# Fitting a minibinder to a charged sheet on a CBM-cenC protein

How does a small protein grip a surface where positive and negative charges lie side by side? A side chain that attracts one neighbour may repel the next, and any polar group that becomes buried must give up its water. This is the problem posed by the CBM-cenC domain-containing protein of Riemerella anatipestifer, whose strands and loops mix arginines, lysines, glutamates and tyrosines.

Target sequence: MKKFLLTIGVLSSSLLFSQNLITNSSLEQWSSSCYLGNCRYYPKDWKGNAIQSSNTPKEGTYSAELGYGKNIEFELRQGIEAGQKYILSYYVYSVGAGRQAVHRFRWRDADRVTLTTNGDDYTHSTTNFGQWEKVEKEFIAPENAAGFYISLNTSGSSSEVIRLDDFKFYKQGSLATQEWSSQKEVQLHTQGKELQVFTTKPVTIKIYGTGGQLYVTKTVSSNDRITLSALPHGVYLVLVETDKGAFSKKIRL

The starting minibinder, 92 residues long: RKLRFRVEPLYDDDVEADDDDYDVDVRVQNLNDDKVTNVKVEVQLLDASGNVVSAKSQSVDLPPGVSDEVIVKVPKVDDPASVKVKVSTVDV

The predicted pose of the binder on its target:
Amino acid sequence: MKKFLLTIGVLSSSLLFSQNLITNSSLEQWSSSCYLGNCRYYPKDWKGNAIQSSNTPKEGTYSAELGYGKNIEFELRQGIEAGQKYILSYYVYSVGAGRQAVHRFRWRDADRVTLTTNGDDYTHSTTNFGQWEKVEKEFIAPENAAGFYISLNTSGSSSEVIRLDDFKFYKQGSLATQEWSSQKEVQLHTQGKELQVFTTKPVTIKIYGTGGQLYVTKTVSSNDRITLSALPHGVYLVLVETDKGAFSKKIRL
Amino acid sequence: RKLRFRVEPLYDDDVEADDDDYDVDVRVQNLNDDKVTNVKVEVQLLDASGNVVSAKSQSVDLPPGVSDEVIVKVPKVDDPASVKVKVSTVDV
Repeated sequence: MKKFLLTIGVLSSSLLFSQNLITNSSLEQWSSSCYLGNCRYYPKDWKGNAIQSSNTPKEGTYSAELGYGKNIEFELRQGIEAGQKYILSYYVYSVGAGRQAVHRFRWRDADRVTLTTNGDDYTHSTTNFGQWEKVEKEFIAPENAAGFYISLNTSGSSSEVIRLDDFKFYKQGSLATQEWSSQKEVQLHTQGKELQVFTTKPVTIKIYGTGGQLYVTKTVSSNDRITLSALPHGVYLVLVETDKGAFSKKIRL
Repeated sequence: RKLRFRVEPLYDDDVEADDDDYDVDVRVQNLNDDKVTNVKVEVQLLDASGNVVSAKSQSVDLPPGVSDEVIVKVPKVDDPASVKVKVSTVDV
């Protein structure tokens, strides 16, 4: 009884909040650092060595232009909630197939130790040359994640360049009011190594381990039981996706 | 055949003191045409006489042409005089 009343108080604080965790994300402010006459240029709050371009930006006045050996990097050290779903997006402009955008995404713990799970190494294959294309990726933050690191580089052997602009990184499913409402429509109970799902409508159940590994994906349309006997004893995160939103619940098997 | 890497200089904001360690942010570029795995990045702290007084390594895999950050946590010592960065690979 006490837990339900406290949950109502929390739900009044945020509805569909989505805060971009990447600062200077439109790359409008730039900095430089020089060493022995060699300078590198990069967006403020980032690191890297890139060229500031005013040529056809996606947003604002500037974008980051990358040729061979050029990059930009962003680190977030805190503000990540383990087990939560996050969306990365940005735009890529390529003039041809000779050089492609590459990102490396890694989670980090509170001590900036890089975690090896639920990262991403991605090369963007541009299909609409001479136009901005959106890259969008979805992540579940693994156990111990407190921040992340992303680098953007290029691959290819040509003298072509690519441009990057309009970065976003935000928590999805942080809908405290929607999560509470969805919990009333869909209820989860554990009994031994069995997850009992009570629902009147179709939902997708995804079960993640502490390292962010996906073990189970199942769509249930009515009350059902999911056998988890193959899973070791321990803590798991259950994500429930509905047509109105998603919520998560920690379970112990 | 000799594998090639570029190590960027350490700027002032690339070294931070933590409770027990220095966090050293080393940027390494793979100059080869192929991915190189198990690239070992070693950070050494030297005293005024040039002796290594603290050292630590971290490994990274680098796709061709990629420059990436490797954070090496090196145990603190009193009064280090300089920092040296070495990059190598593990022989197969």

All structures and changes in binding described here come from computer prediction, with no laboratory measurement. Each variant carries substitutions in the binder and is compared with the incumbent, the best design so far, from which it is made.

## Around the target's Y68 loop

Binder Q29, on strand 3, only grazes target Y68 and G69. What does Q29L do? It is expected to enhance affinity, and the variant becomes the incumbent. The leucine settles against target G69, although binder E8 loses its salt bridge to target R40. Glycine leaves its backbone exposed, and a nonpolar side chain probably covers that patch more easily than a well-hydrated amide.

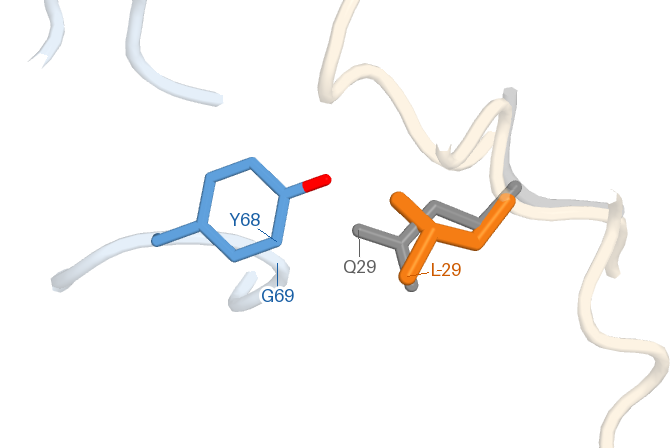
Q29L beside target Y68 and G69, with the old side chain in gray, the new one in orange and target residues in blue. These views use one predicted model apiece and draw its polar contacts as dashes; the description keeps to bonds found in a majority of the models.

Binder G65, on strand 6, lightly contacts target Y68, G69, N153 and T154. How does a leucine fare here, as G65L? The variant underperforms in silico. L65 reaches target S155, but contacts shift far away, and binder D23 loses its salt bridge to target R112. The added bulk, or the loss of glycine's backbone freedom, may nudge the whole binder.

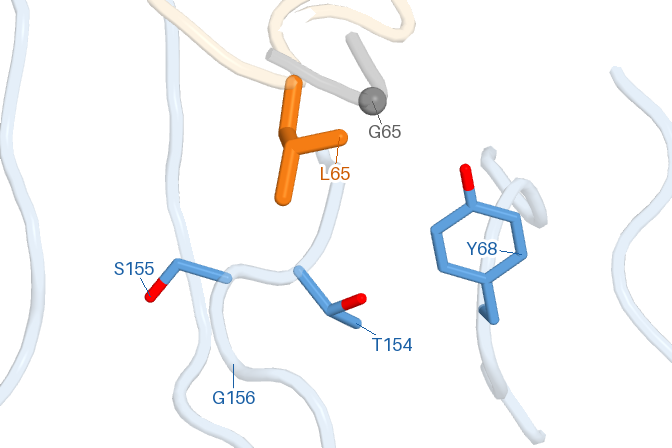
G65L with target Y68, T154, S155 and G156.

Binder L29 now rests on target G69. What if L29H puts a polar ring there? The predicted effect is negative, so leucine stays. The histidine lies against target Y68 and hydrogen-bonds to it, while binder D61 and P63 lose hold of target R104. The new bond apparently does not repay these changes.

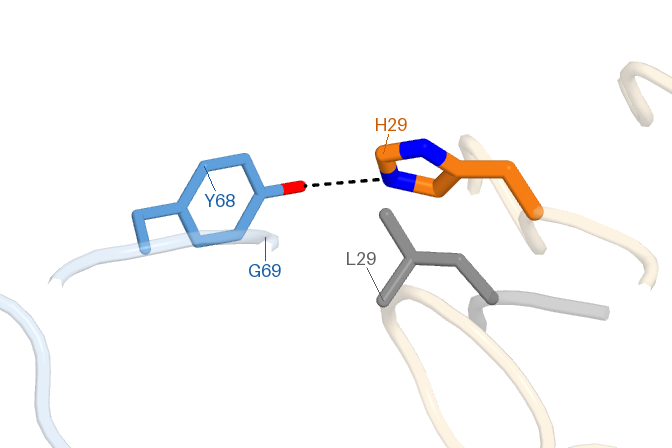
L29H next to target Y68 and G69.

## The binder's acidic loop and strand 6

Binder Y11 lies across target S33, C34, Y35 and R40, and binder E16 pairs with target R77. On strand 6, the S67 backbone bonds to target N71 and N153, while binder D68 engages target R104 and S151. What follows from Y11A, E16K, S67P and D68A together? Affinity is expected to fall sharply, and the binder can no longer be placed reliably. Removing the ring, reversing a charge, deleting another and putting proline in a strand could each contribute.

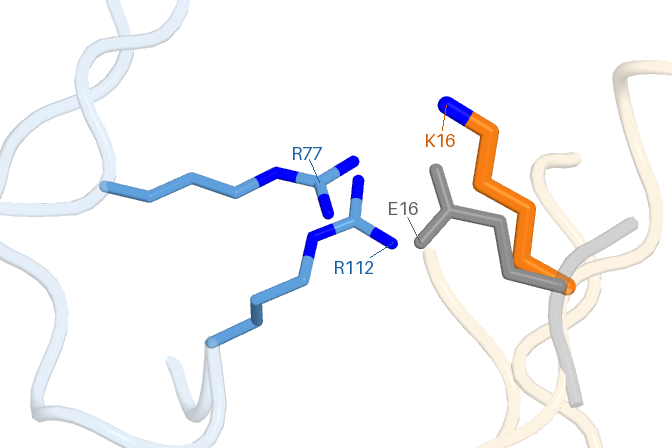
E16K near target R77 and R112, with the variant laid onto the incumbent's pose.

Binder E8 skims target N49, binder D23 pairs with target R112, and binder Y11 and S67 sit as just described. What about combining E8R, Y11L, D23S and S67G? This variant underperforms by a wide margin in silico. R8 presses against the like-charged target R40 and K47, L11 scarcely reaches the tyrosine's former partners, and S23 gives up the salt bridge. G67 still makes backbone hydrogen bonds, so repulsion and lost side-chain contacts are plausible causes, though none is isolated.

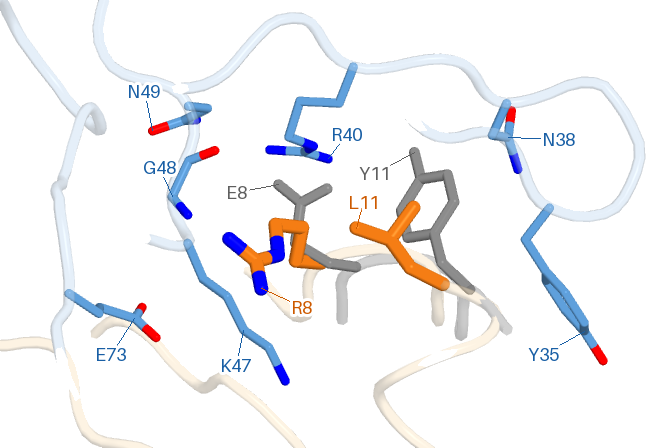
Y11L and E8R among target Y35, N38, R40, K47, G48, N49 and E73.

Binder P9 and L10 brush target Y35. Binder R27 leans on target E73, close to the positive R40 and K47. Binder E69 contacts target Y149 and pairs with R108, close to the target's negative E73 and E75. How do P9D, L10I, R27N and E69K fare? The predicted effect is strongly negative. N27 hydrogen-bonds to target E73, and K69 forms a salt bridge with it, but the lysine also approaches target K47 and cannot pair with R108. One repulsion may simply replace another. Binder D9 and I10 make little contact, yet could alter their loop.

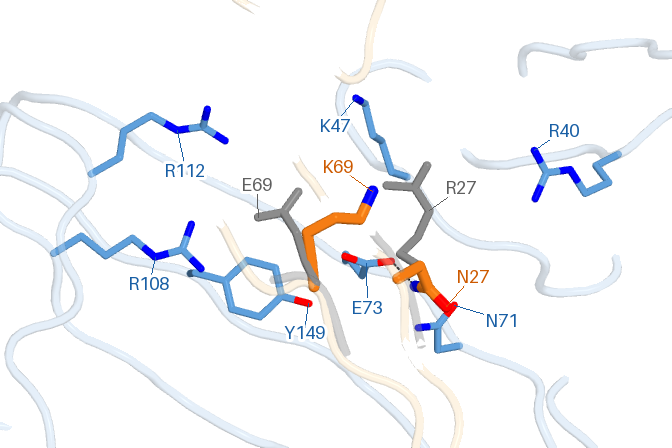
E69K and R27N with target R40, K47, N71, E73, R108, R112 and Y149.

In the incumbent, D13 pairs with target R40 and makes a backbone hydrogen bond to target K47. Binder E16, D23 and E69 pair with target R77, R112 and R108, respectively. What comes of D13N, E16Y, D23M and E69D? The set is expected to reduce affinity greatly, and no dependable pose emerges. Stripping several acids from a face that meets arginines is a likely cost, although there are no contacts to confirm it.

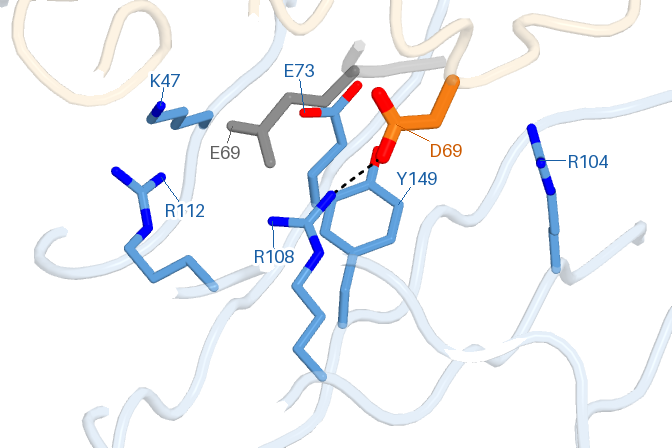
E69D with target K47, E73, R104, R108, R112 and Y149.

## Strand 3 and its neighbours

Binder L31, in the loop after strand 3, just reaches target Y68. Does L31M change anything? The predicted effect is neutral, and the incumbent stands. Methionine makes the same glancing contact, suggesting that this peripheral site hardly distinguishes the two nonpolar side chains.

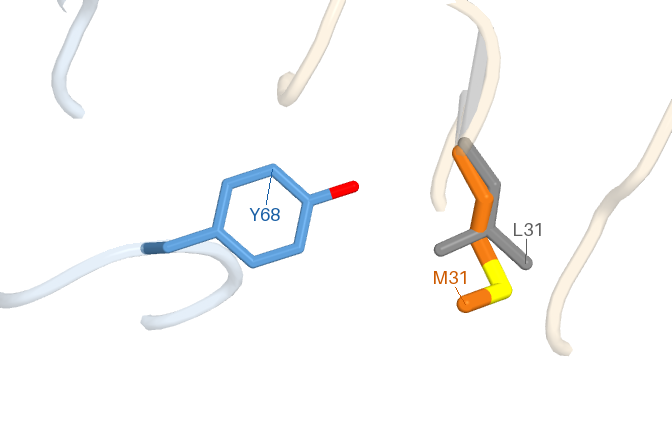
L31M beside target Y68.

Binder D25 forms salt bridges with target K47 and R112. What happens with D25M? The variant performs about as well as the incumbent in silico and is not kept. M25 only brushes target R112, but binder E16 picks up that arginine and binder E8 pairs with target R40. Other acids seem able to compensate.

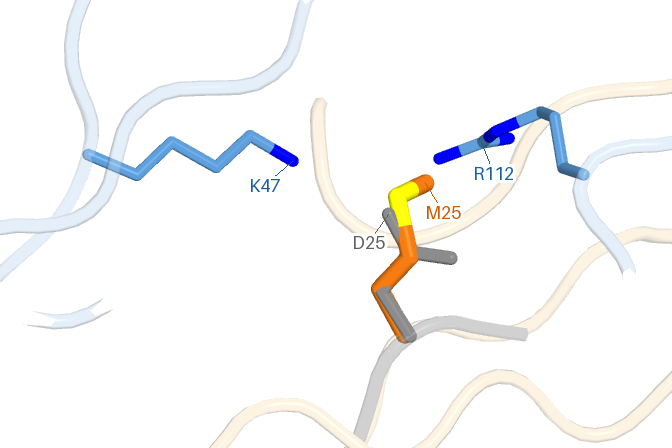
D25M with target K47 and R112.

Binder E8 lies lightly on target N49, and binder D12 has no steady partner. Binder R27 and E69 still sit near like charges, the former touching target E73 and the latter target R108 and Y149. What do E8D, D12E, R27T and E69M do together? The variant outperforms the incumbent in silico, and all four substitutions are carried forward.

D8 forms a salt bridge with target R40, despite nearing target E73, and E12 grazes target C34 and Y35. T27 hydrogen-bonds to target E73. M69 rests against target E75 and Y149, with backbone hydrogen bonds to R108 and Y149. Binder R6 also gains bonds to target N49, G69 and N71. Neutral residues at binder positions 27 and 69 probably suit this patch of mixed charge, but no single substitution can claim the gain.

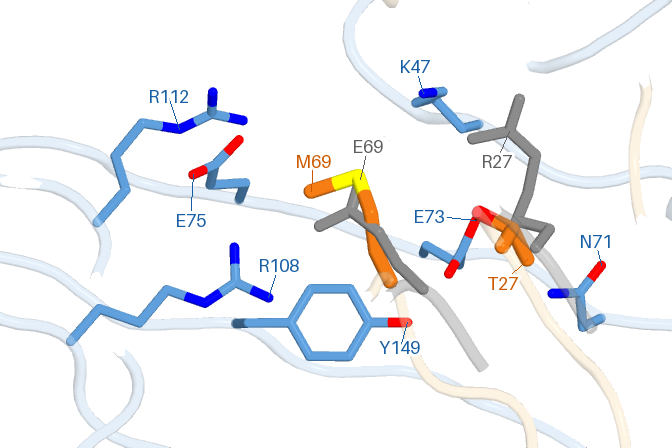
E69M and R27T among target K47, N71, E73, E75, R108, R112 and Y149.

## The flanks at target R40 and R104

Binder Y11 now lies on target S33, Y35 and R40 and hydrogen-bonds to that arginine. Binder D25 pairs with target R112, binder L29 covers target G69 and N71, and binder P63 meets target D121. How does the design respond to Y11F, D25F, L29K and P63L? It underperforms severely in silico, leaving its placement uncertain. Losing the tyrosine hydroxyl may matter, but so may charging position 29 or changing the other two sites.

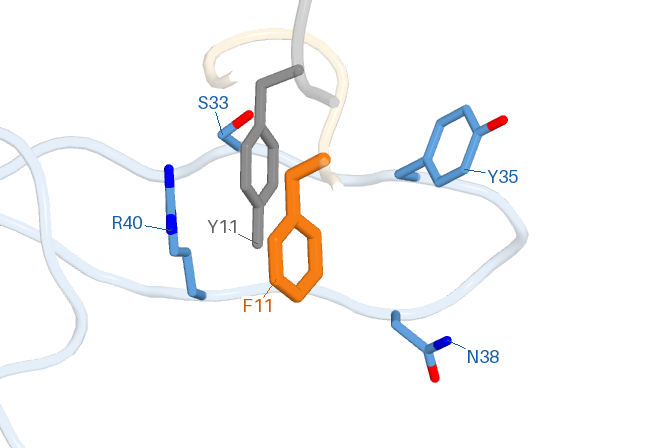
Y11F with target S33, Y35, N38 and R40.

Besides those Y11 contacts, the incumbent uses E16 to pair with target R77, and both the D61 backbone and the D68 side chain to hold target R104. What is the effect of Y11H, E16Q, D61G and D68S? A large drop in affinity is predicted, with no trustworthy pose to inspect. A smaller ring and the removal of acids facing arginines could loosen both flanks at once.

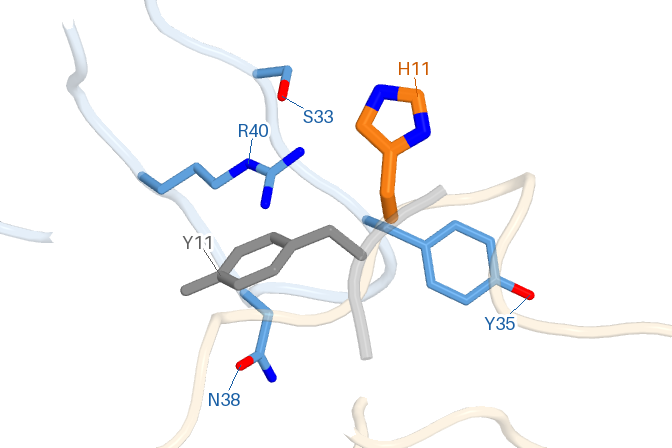
Y11H beside target S33, Y35, N38 and R40.

Binder D14 forms a salt bridge with target K47. What does D14H alone do? Expected affinity is essentially unchanged, and the aspartate stays. Histidine lies against the lysine, while binder D8 loses its pairing with target R40. These loop salt bridges may be worth little, perhaps because water competes for them.

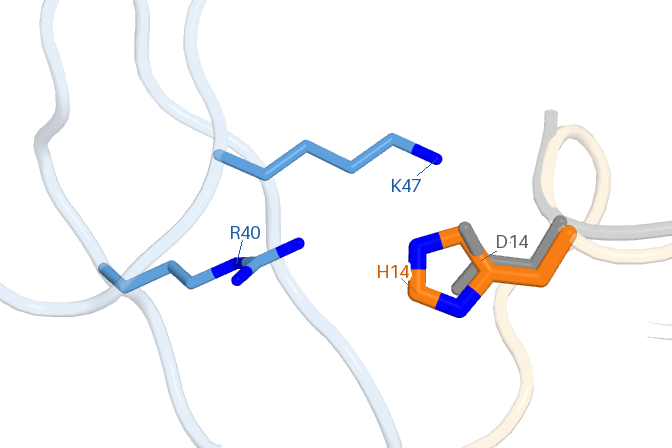
D14H near target R40 and K47.

Binder R4 hydrogen-bonds to target Y68, binder D14 and D68 pair with target K47 and R104, and binder M69 sits on target E75 and Y149. Where do R4Y, D14I, D68Y and M69A lead? The predicted effect is large and negative, and the binder has no reliable position. Since position 14 tolerates histidine, suspicion leans toward the other three substitutions, although isoleucine might behave differently.

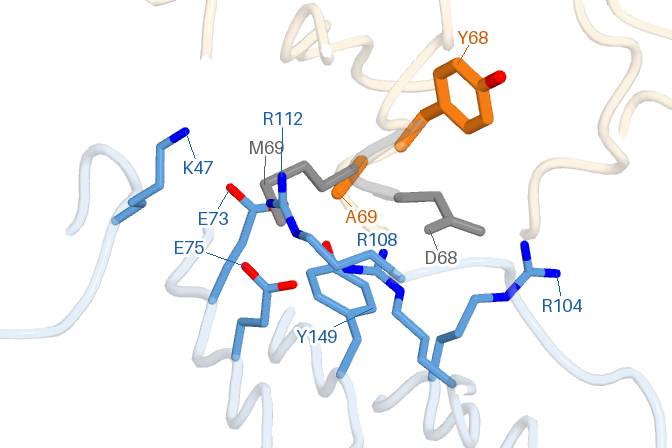
M69A and D68Y laid onto the incumbent's pose, with target K47, E73, E75, R104, R108, R112 and Y149.

## The whole interface

The best design combines Q29L with E8D, D12E, R27T and E69M. It far outperforms the starting design in silico, and its interface is predicted with confidence.

Its sequence: RKLRFRVDPLYEDDVEADDDDYDVDVTVLNLNDDKVTNVKVEVQLLDASGNVVSAKSQSVDLPPGVSDMVIVKVPKVDDPASVKVKVSTVDV

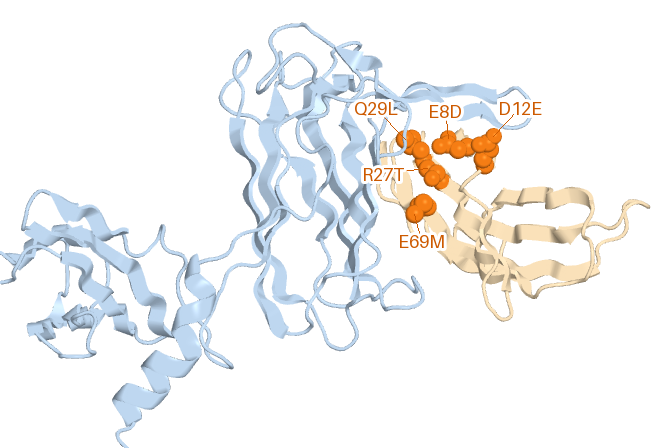
The final complex, with the target in pale blue, the binder in pale orange and side chains that differ from the start as orange spheres.

The predictions favor a binder whose strand 6 makes backbone hydrogen bonds, through positions 67 and 69, to target Y149, S151 and N153. They favor leucine at binder position 29, over target G69, which is the one gain traced to a single substitution. Where the target's charges mingle, they appear to prefer neutral side chains: threonine at binder position 27 and methionine at 69.

Around this core, the favored design keeps Y11 against target Y35 and R40, and offers acids at positions 8, 16, 23 and 68 to target R40, R77, R112 and R104. That evidence comes from grouped substitutions, so it is less certain. Binder positions 14, 25 and 31 each tolerate the single replacement tried.

The predictions disfavor leucine at binder position 65 and histidine at 29. They also disfavor combinations that replace Y11, remove several arginine-facing acids or bring new positive charge near target R40 and K47.